A binder for this site on a PIN-like domain-containing protein from Chromatiaceae faced a mixed chemical problem: an exposed strand edge offered backbone hydrogen bonds, while the neighboring hydrophobic surface lay among polar and charged side chains that are costly to strip of water. All structures and binding effects described here were computational estimates, and none was checked by experiment.

Target sequence: MTTHYLIDYESIQPKQLEGWLANETSITLFVGPQQHRLPIDLVMRMQALGERGRYVKIERAGKNALDFHLAFYLGELAAADPQARYRILSKDSGFDSLIAHLQARGLDVERLREDPAARDGSPAVADLPATPADGDEG

Starting binder sequence: QEAFEAEFLEYRRRRLQPYLERKARRRARRRARLARRGLDGEEDEDDVEVPIEEALILAALYERAAQ

In silico complex, binder last:
């Protein structure tokens, strides 16, 4: 089962990359026209993916230019591999209308608002469960 | 074949070596600074950045070497 991550690098710049090399992962990294540098750790992880790691550098500025490129590649990938999982890494809820449409067509597409590998394998401590909501004032 | 992969890996090391060395120096300095303050620091932090053109060139060279 392949999981395709499509990363809106203007929105989310992943820092924890170790989980990216697990099994059947494919990554397409969309880099905006004003972004000219990448962390060395990210570059090394992309190299380790070989053909499963691709860059799409957005050459020309434009309103929503990255979003349009991402949507195009998502459609291209989904047509070629409809059984795979698709994960859009972006805080932009503007993708949600498209995602709902694709889900209605039976595709496994979701948007993630944070780097899924941000925890370096830490236990699933309920993170920030009810404690901060309850005990803040006391 | 293996000779191709070895040549690619050596080329990659040469192109990225300055950035990797800079990252290692920053990590060592951070660790020493935290130790002087009695803090137990982690080694993950300051990312040394690479121009995107280098990343794109490396991706293209990898694709060439894999053929």
């Amino acid at each position: 089962m392949t999981t395709h991550y499509l990363i809106d690098y203007e929105s989310i710049q992943p820092k924890q990359l170790e989980g990216w090399l697990a099994n059947e992962t494919s990554i397409t990294l969309f880099v905006g026209p004003q972004q000219h540098r990448l962390p060395i750790d990210l570059v090394m992880r992309m190299q380790a993916l070989g053909e499963r790691g691709r860059y799409v550098k957005i050459e020309r500025a434009g309103k929503n230019a990255l979003d349009f490129h991402l949507a195009f590649y998502l459609g291209e990938l989904a047509a070629a591999d409809p059984q795979a999982r698709y994960r859009i890494l972006s805080k932009d809820s503007g993708f949600d209308s498209l995602i709902a449409h694709l889900q209605a067509r039976g595709l496994d597409v979701e948007r993630l608002r944070e780097d899924p590998a941000a925890r370096d394998g830490s236990p699933a401590v309920a993170d920030l469960p009810a404690t901060p909501a309850d005990g803040d004032e006391g | 074949q293996e000779a191709f992969e070895a040549e690619f890996l050596e080329y990659r090391r040469r192109r990225l070596q300055p950035y990797l060395e800079r990252k290692a120096r920053r990590r060592a300095r951070r660790r020493a600074r935290l130790a002087r303050r009695g803090l137990d620091g982690e080694e993950d932090e300051d990312d040394v950045e690479v121009p995107i053109e280098e990343a794109l060139i490396l991706a293209a060279l990898y694709e060439r070497a894999a053929q």

The 67-residue minibinder engaged the site through two helices, a loop and a short strand. Its first helix lay against target I40 and Q47, its strand paired with the backbone of target L38, and its second helix covered target V31, V43 and Y55. Each candidate was made from the incumbent, the best design up to that point.

Candidate 1 carried V50->E and P51->Y in the strand. V50 had formed a backbone hydrogen bond with target L38 and rested against I40, while P51 had only grazed target H36 and R37. The pair was predicted to be severely damaging and was discarded. No reliable binding arrangement emerged. A carboxylate beside target I40 was a plausible cause, although loss of the proline's rigidity could also have contributed.

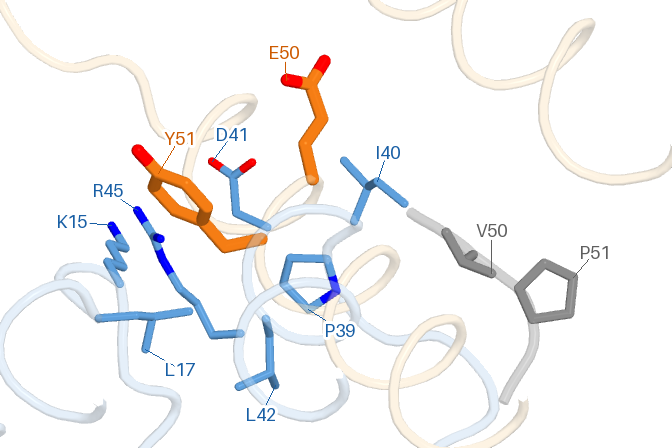
V50->E and P51->Y are overlaid on the incumbent's pose near target P39, I40 and D41, with old side chains gray, new ones orange and target residues blue. The close-ups each come from a single predicted structure, whose polar contacts are dashed; the description keeps to bonds found in a majority of the models.

Candidate 2 combined A59->S and Y62->W in the second helix, where A59 had touched target Y55 and Y62 had touched target G50. The mutations were predicted to be tolerated without benefit, so the incumbent stood. Both new residues kept the same partners, suggesting that neither the hydroxyl nor the larger ring found anything more to engage.

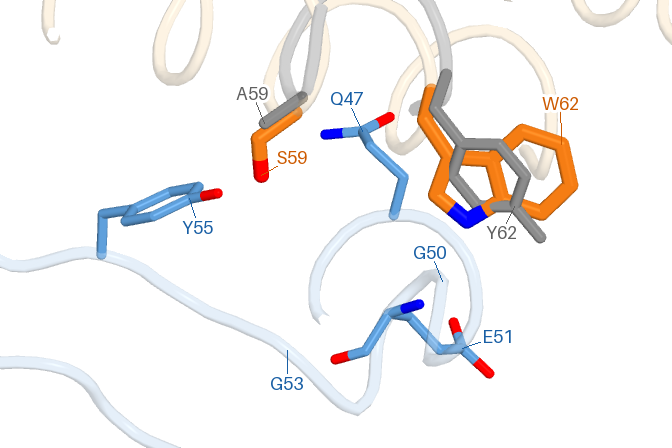
A59->S and Y62->W are shown with target Q47, G50, E51 and Y55.

In candidate 3, D47->R accompanied I52->H. The loop residue D47 had lain against target P39, close to the like charge of D41. I52 had nestled among target V31, H36, L38 and K57, with a backbone hydrogen bond to H36. This design was predicted to bind worse and was dropped. The model could not place it with confidence. Polar histidine may have suited the largely nonpolar pocket poorly, and any relief of charge repulsion in the loop did not compensate.

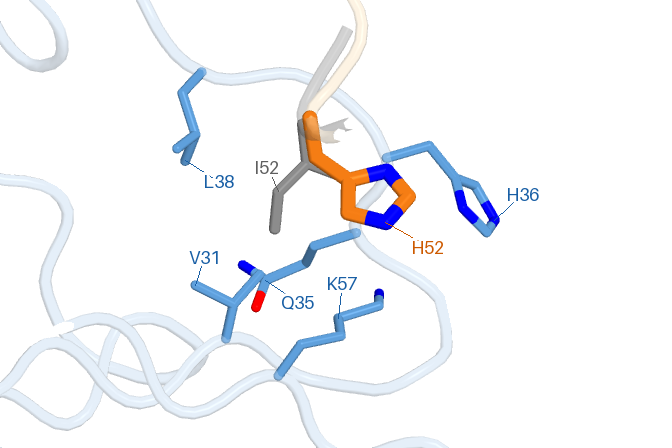
I52->H is overlaid on the incumbent's pose among target V31, H36, L38 and K57.

Candidate 4 introduced L16->R and D44->S. L16, in the first helix, had contacted target I40, whereas the loop residue D44 had no persistent partner. By the model, the variant was far less likely to bind, and it was set aside. Its position on the target was unresolved, probably because arginine brought a charge into a hydrophobic contact, though the two mutations were not separated.

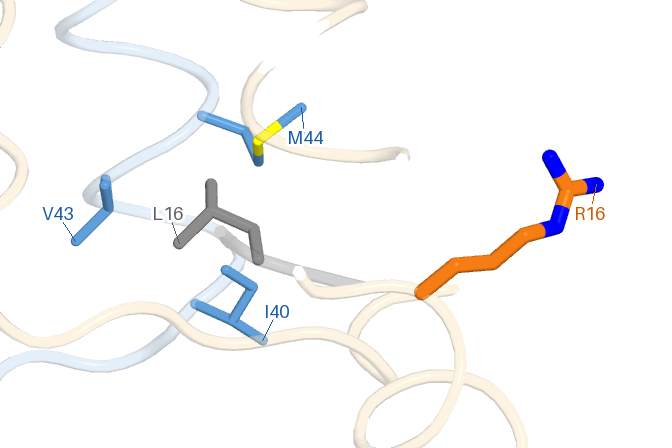
L16->R is overlaid on the incumbent's pose beside target I40, V43 and M44.

Candidate 5 paired E49->L with A59->E. The strand residue E49 had touched target R37 and L38, and A59 had touched target Y55. The combination was predicted to improve binding and became the incumbent. L49 lay against target R37 and P39, while E59 kept the contact with target Y55 and added a hydrogen bond to its backbone. Binder F8 also gained contact with target Q47. Nonpolar packing along the strand and the new hydrogen bond could each have helped.

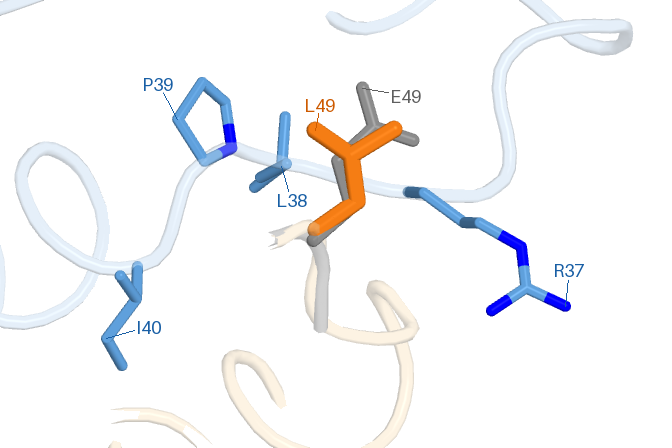
E49->L is shown with target R37, L38, P39 and I40.

Candidate 6 contained F8->T and V50->L, altering the ring that met target Q47 and the valine that met target L38 and I40. These mutations were predicted to destabilize the complex greatly and were not kept. T8 made no lasting contact, whereas L50 retained its interactions and also reached target V43. Binder L49 gained target L38, but R12 lost its packing against target Q47 and L20 lost target M44. Removing the ring or enlarging the strand residue may have unseated the first helix.

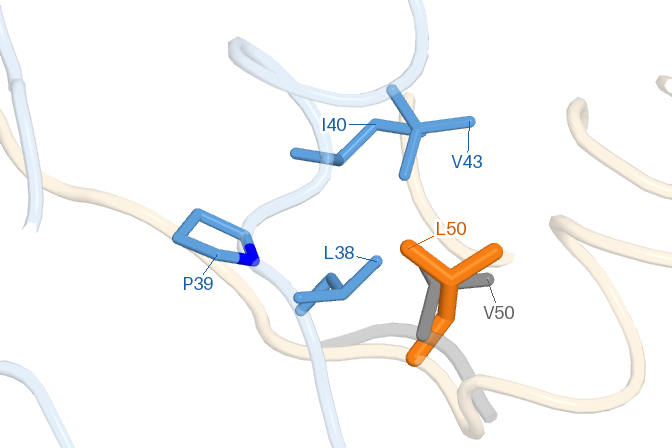
V50->L is shown near target L38, I40 and V43, with the earlier binder overlaid on the new pose.

The mutations in candidate 7 were F8->Y and Y62->L. F8 had leaned on target Q47, and Y62 on target G50 and E51. Together they were predicted to be advantageous, and both were carried forward. Y8 hydrogen-bonded to target Q47 and L62 packed against the same glutamine, while binder R12 lost its hydrogen bond and packing there. Tyrosine plausibly suited the amide by adding a hydroxyl to a ring already within reach, but its share of the gain was not isolated.

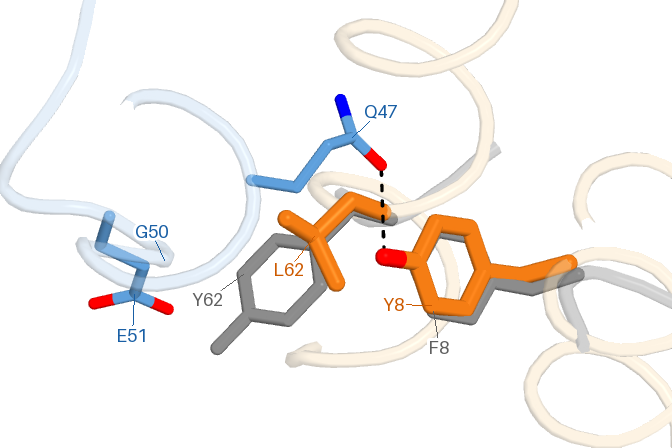
Y62->L and F8->Y are shown with target Q47, G50 and E51.

Candidate 8 brought Y8->R and R12->K to the first helix, where Y8 had hydrogen-bonded to target Q47 and R12 had only brushed it. Binding was predicted to be strongly impaired, leaving the incumbent in place. R8 found no stable partner, and K12 remained marginal. Binder L16 gained target M44 and V50 gained target V43, but I52 lost target V31. As with threonine, losing the ring at binder position 8 seemed the likelier cause.

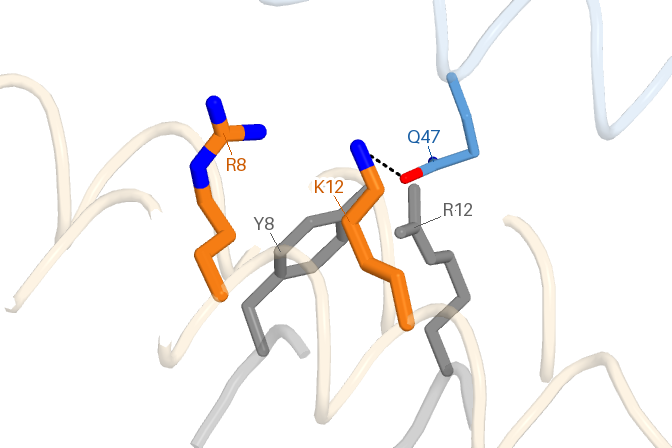
R12->K and Y8->R are shown beside target Q47.

Candidate 9 carried Y11->Q and A66->T. Y11, in the first helix, had made no consistent target contact, and A66, near the end of the second, had scarcely reached target E51. The design was predicted to bind better and replaced the incumbent. T66 packed against target E51 and hydrogen-bonded to it, while Q11 stayed off the interface. Binder R12 regained target Q47, and both L16 and V50 reached target V43. The gain may have come from the new bond, the wider packing or an indirect effect of Q11.

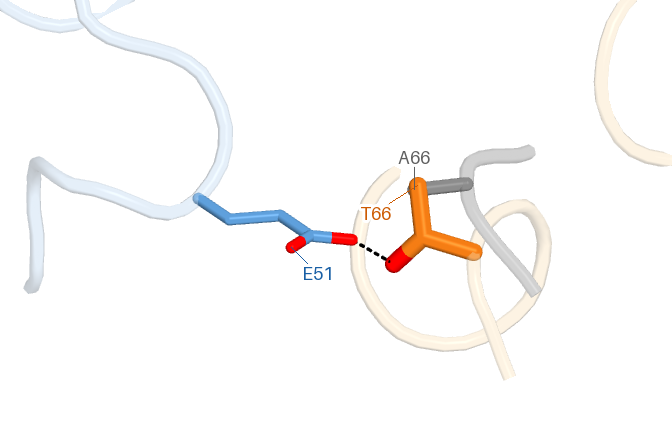
A66->T is shown beside target E51.

Candidate 10 restored two starting residues through L62->Y and T66->A. In the incumbent, L62 had rested on target G50 and T66 had bonded to target E51. The predicted effect was neutral, and the incumbent was retained. A66 lost the contact, but Y62 spanned target G50 and E51. Either tyrosine compensated or the threonine hydrogen bond had been worth little.

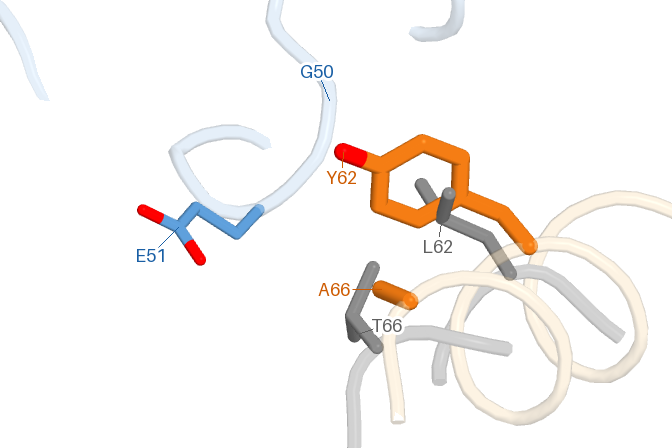
L62->Y and T66->A are shown with target G50 and E51.

Candidate 11 combined Y19->F and R27->K in the first helix. Y19 had touched target I40, and R27 had lacked a regular partner. The variant was predicted to bind about as well as the incumbent and was not adopted. F19 still met target I40, and binder E59 picked up target R54. The hydroxyl of Y19 therefore appeared dispensable, as expected for a nonpolar contact.

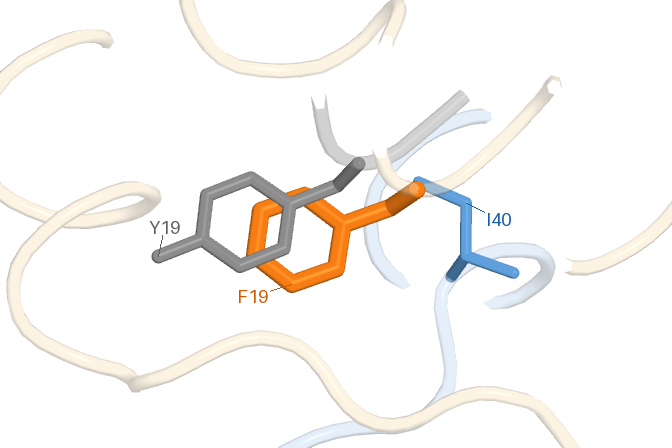
Y19->F is shown beside target I40.

In candidate 12, A55->Y was joined by T66->K. Binder A55 had sat against target V43 and Y55, and T66 had bonded to target E51. The model predicted a large destabilization of the complex, and the incumbent stayed. The new tyrosine added target L38 to alanine's contacts, while K66 touched target E51 without the hydrogen bond. Binder I52 lost target V31 and L38, and L56 lost target Y55, suggesting that the bulky ring had wedged its neighbors away.

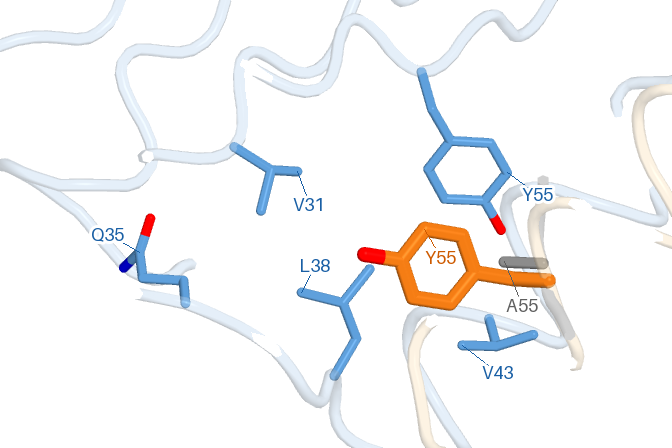
Binder A55->Y is shown among target V31, L38, V43 and Y55.

Candidate 13 introduced I52->K and L58->H in the second helix. I52 had filled the pocket at target V31, H36, L38 and K57, and L58 had contacted target Q47. This variant was predicted to bind much worse and was rejected. K52 kept target V31 and H36, touched Q35 and hydrogen-bonded to the backbones of target G32 and Q35, but left L38 and K57. The binder shifted: H58 met target Y55, Y8 lost its bond to target Q47, and L16 lost target I40 and V43. The new polar bonds apparently could not repay the lost packing.

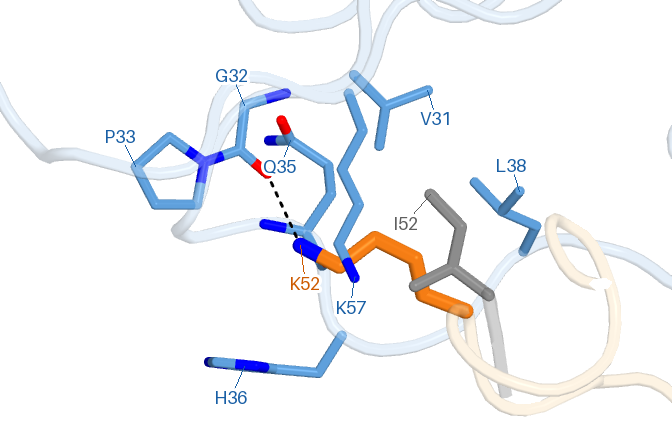
I52->K is shown with target V31, G32, Q35, H36, L38 and K57.

Candidate 14 paired L20->Y with D47->R. L20 had covered target I40 and M44, while D47 had touched target P39 and hydrogen-bonded to the backbone of D41. The pair was predicted to impair binding and was not retained. Y20 kept both partners, but R47 lost the aspartate's interactions and lay near the positive charge of target K15. The loop seemed to have exchanged one repulsion for another while giving up a hydrogen bond, although a cost from tyrosine could not be excluded.

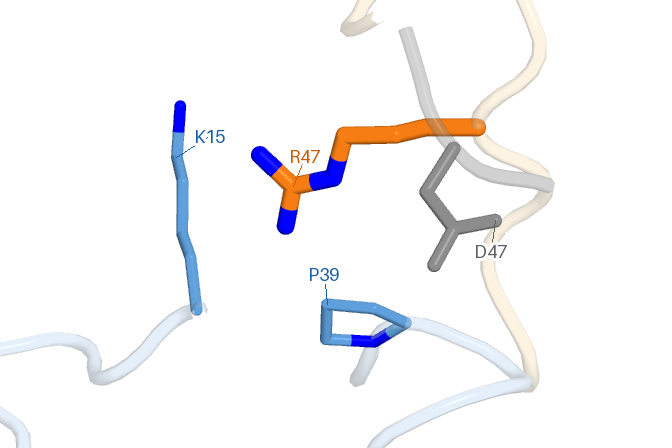
D47->R is shown near target K15 and P39, with the earlier binder overlaid on the new pose.

Candidate 15 contained D47->K and I52->S, changing the loop residue that engaged target P39 and D41 and the isoleucine beside target V31 and L38. It was much less likely to bind, by the model, and was discarded. No dependable pose was available to explain the result. Serine was presumably too small and polar for the pocket, and lysine may have shared arginine's difficulty in the loop.

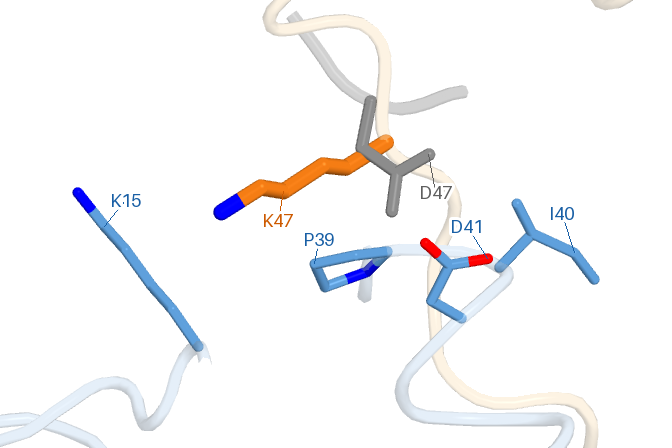
D47->K is overlaid on the incumbent's pose near target K15, P39, I40 and D41.

Candidate 16 carried R12->A and L20->K. R12 had lain along target Q47, and L20 across target I40 and M44. The mutations were predicted to be damaging, so the incumbent remained. A12 hardly reached target Q47, which also lost contact with binder L58. K20 preserved leucine's contacts but placed a charge beside nonpolar side chains, so either mutation could have been responsible.

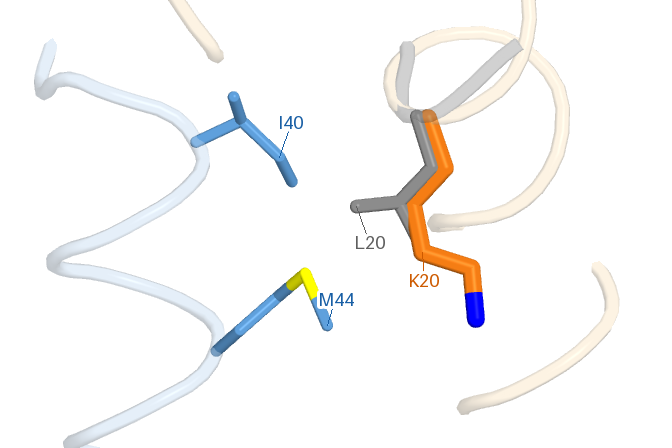
L20->K is shown with target I40 and M44.

Candidate 17 combined L16->F and E59->D. L16 had touched target I40 and V43, and E59 had hydrogen-bonded to the backbone of target Y55. Far worse binding was predicted, and neither mutation was kept. F16 added target M44 and Q47, D59 touched target Y55 without the hydrogen bond, and binder L56 lost target K57. Aspartate was probably too short to reach the backbone, and phenylalanine may have crowded the interface despite its extra contacts.

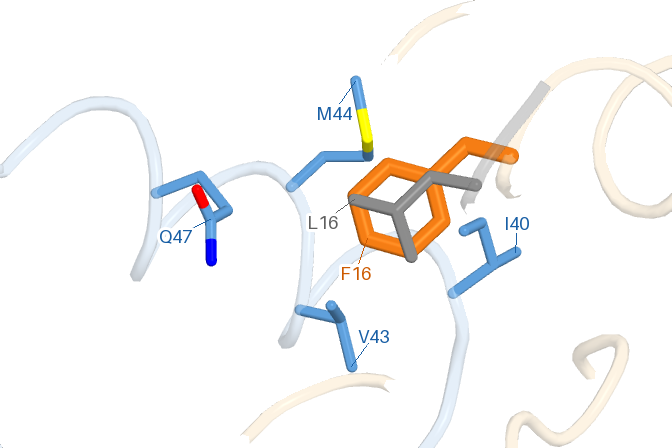
L16->F is shown among target I40, V43, M44 and Q47.

The best design overall was candidate 9, which had accumulated F8->Y, Y11->Q, E49->L, A59->E, Y62->L and A66->T. It was predicted to bind far better than the starting design, and its interface was modeled with confidence.

Final binder sequence: QEAFEAEYLEQRRRRLQPYLERKARRRARRRARLARRGLDGEEDEDDVLVPIEEALILEALLERATQ

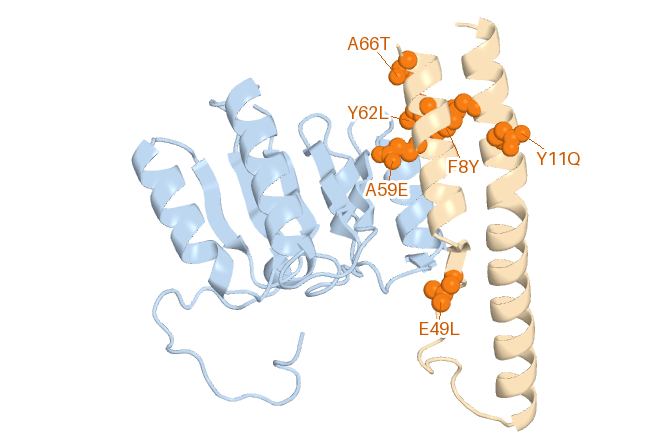
The whole final complex is shown with the target pale blue, the binder pale orange and the side chains that differ from the start as orange spheres.

For this target, the predictions favored a binder that paired the backbones of V48, V50 and I52 with target I40, L38 and H36, respectively, and surrounded them with closely fitting nonpolar side chains. These were isoleucine at binder position 52, valine at 50, a small alanine at 55, leucines at 16, 20 and 49, and either tyrosine or phenylalanine at 19. Around that core they favored polar groups of suitable reach: binder Y8 and R12 at target Q47, K23 in a salt bridge with target D41, D47 at the backbone of target D41, and E59 at the backbone of target Y55. Binder positions 62 and 66, near target G50 and E51, were more permissive.

Because the mutations came in pairs, each single-position preference remained an inference. With that limit, the predictions argued against charged or polar residues in the binder's hydrophobic contacts, a positive charge at its position 47, loss of the ring at 8, and extra bulk at 16, 50 or 55, where larger side chains touched more of the target while other binder residues lost contact.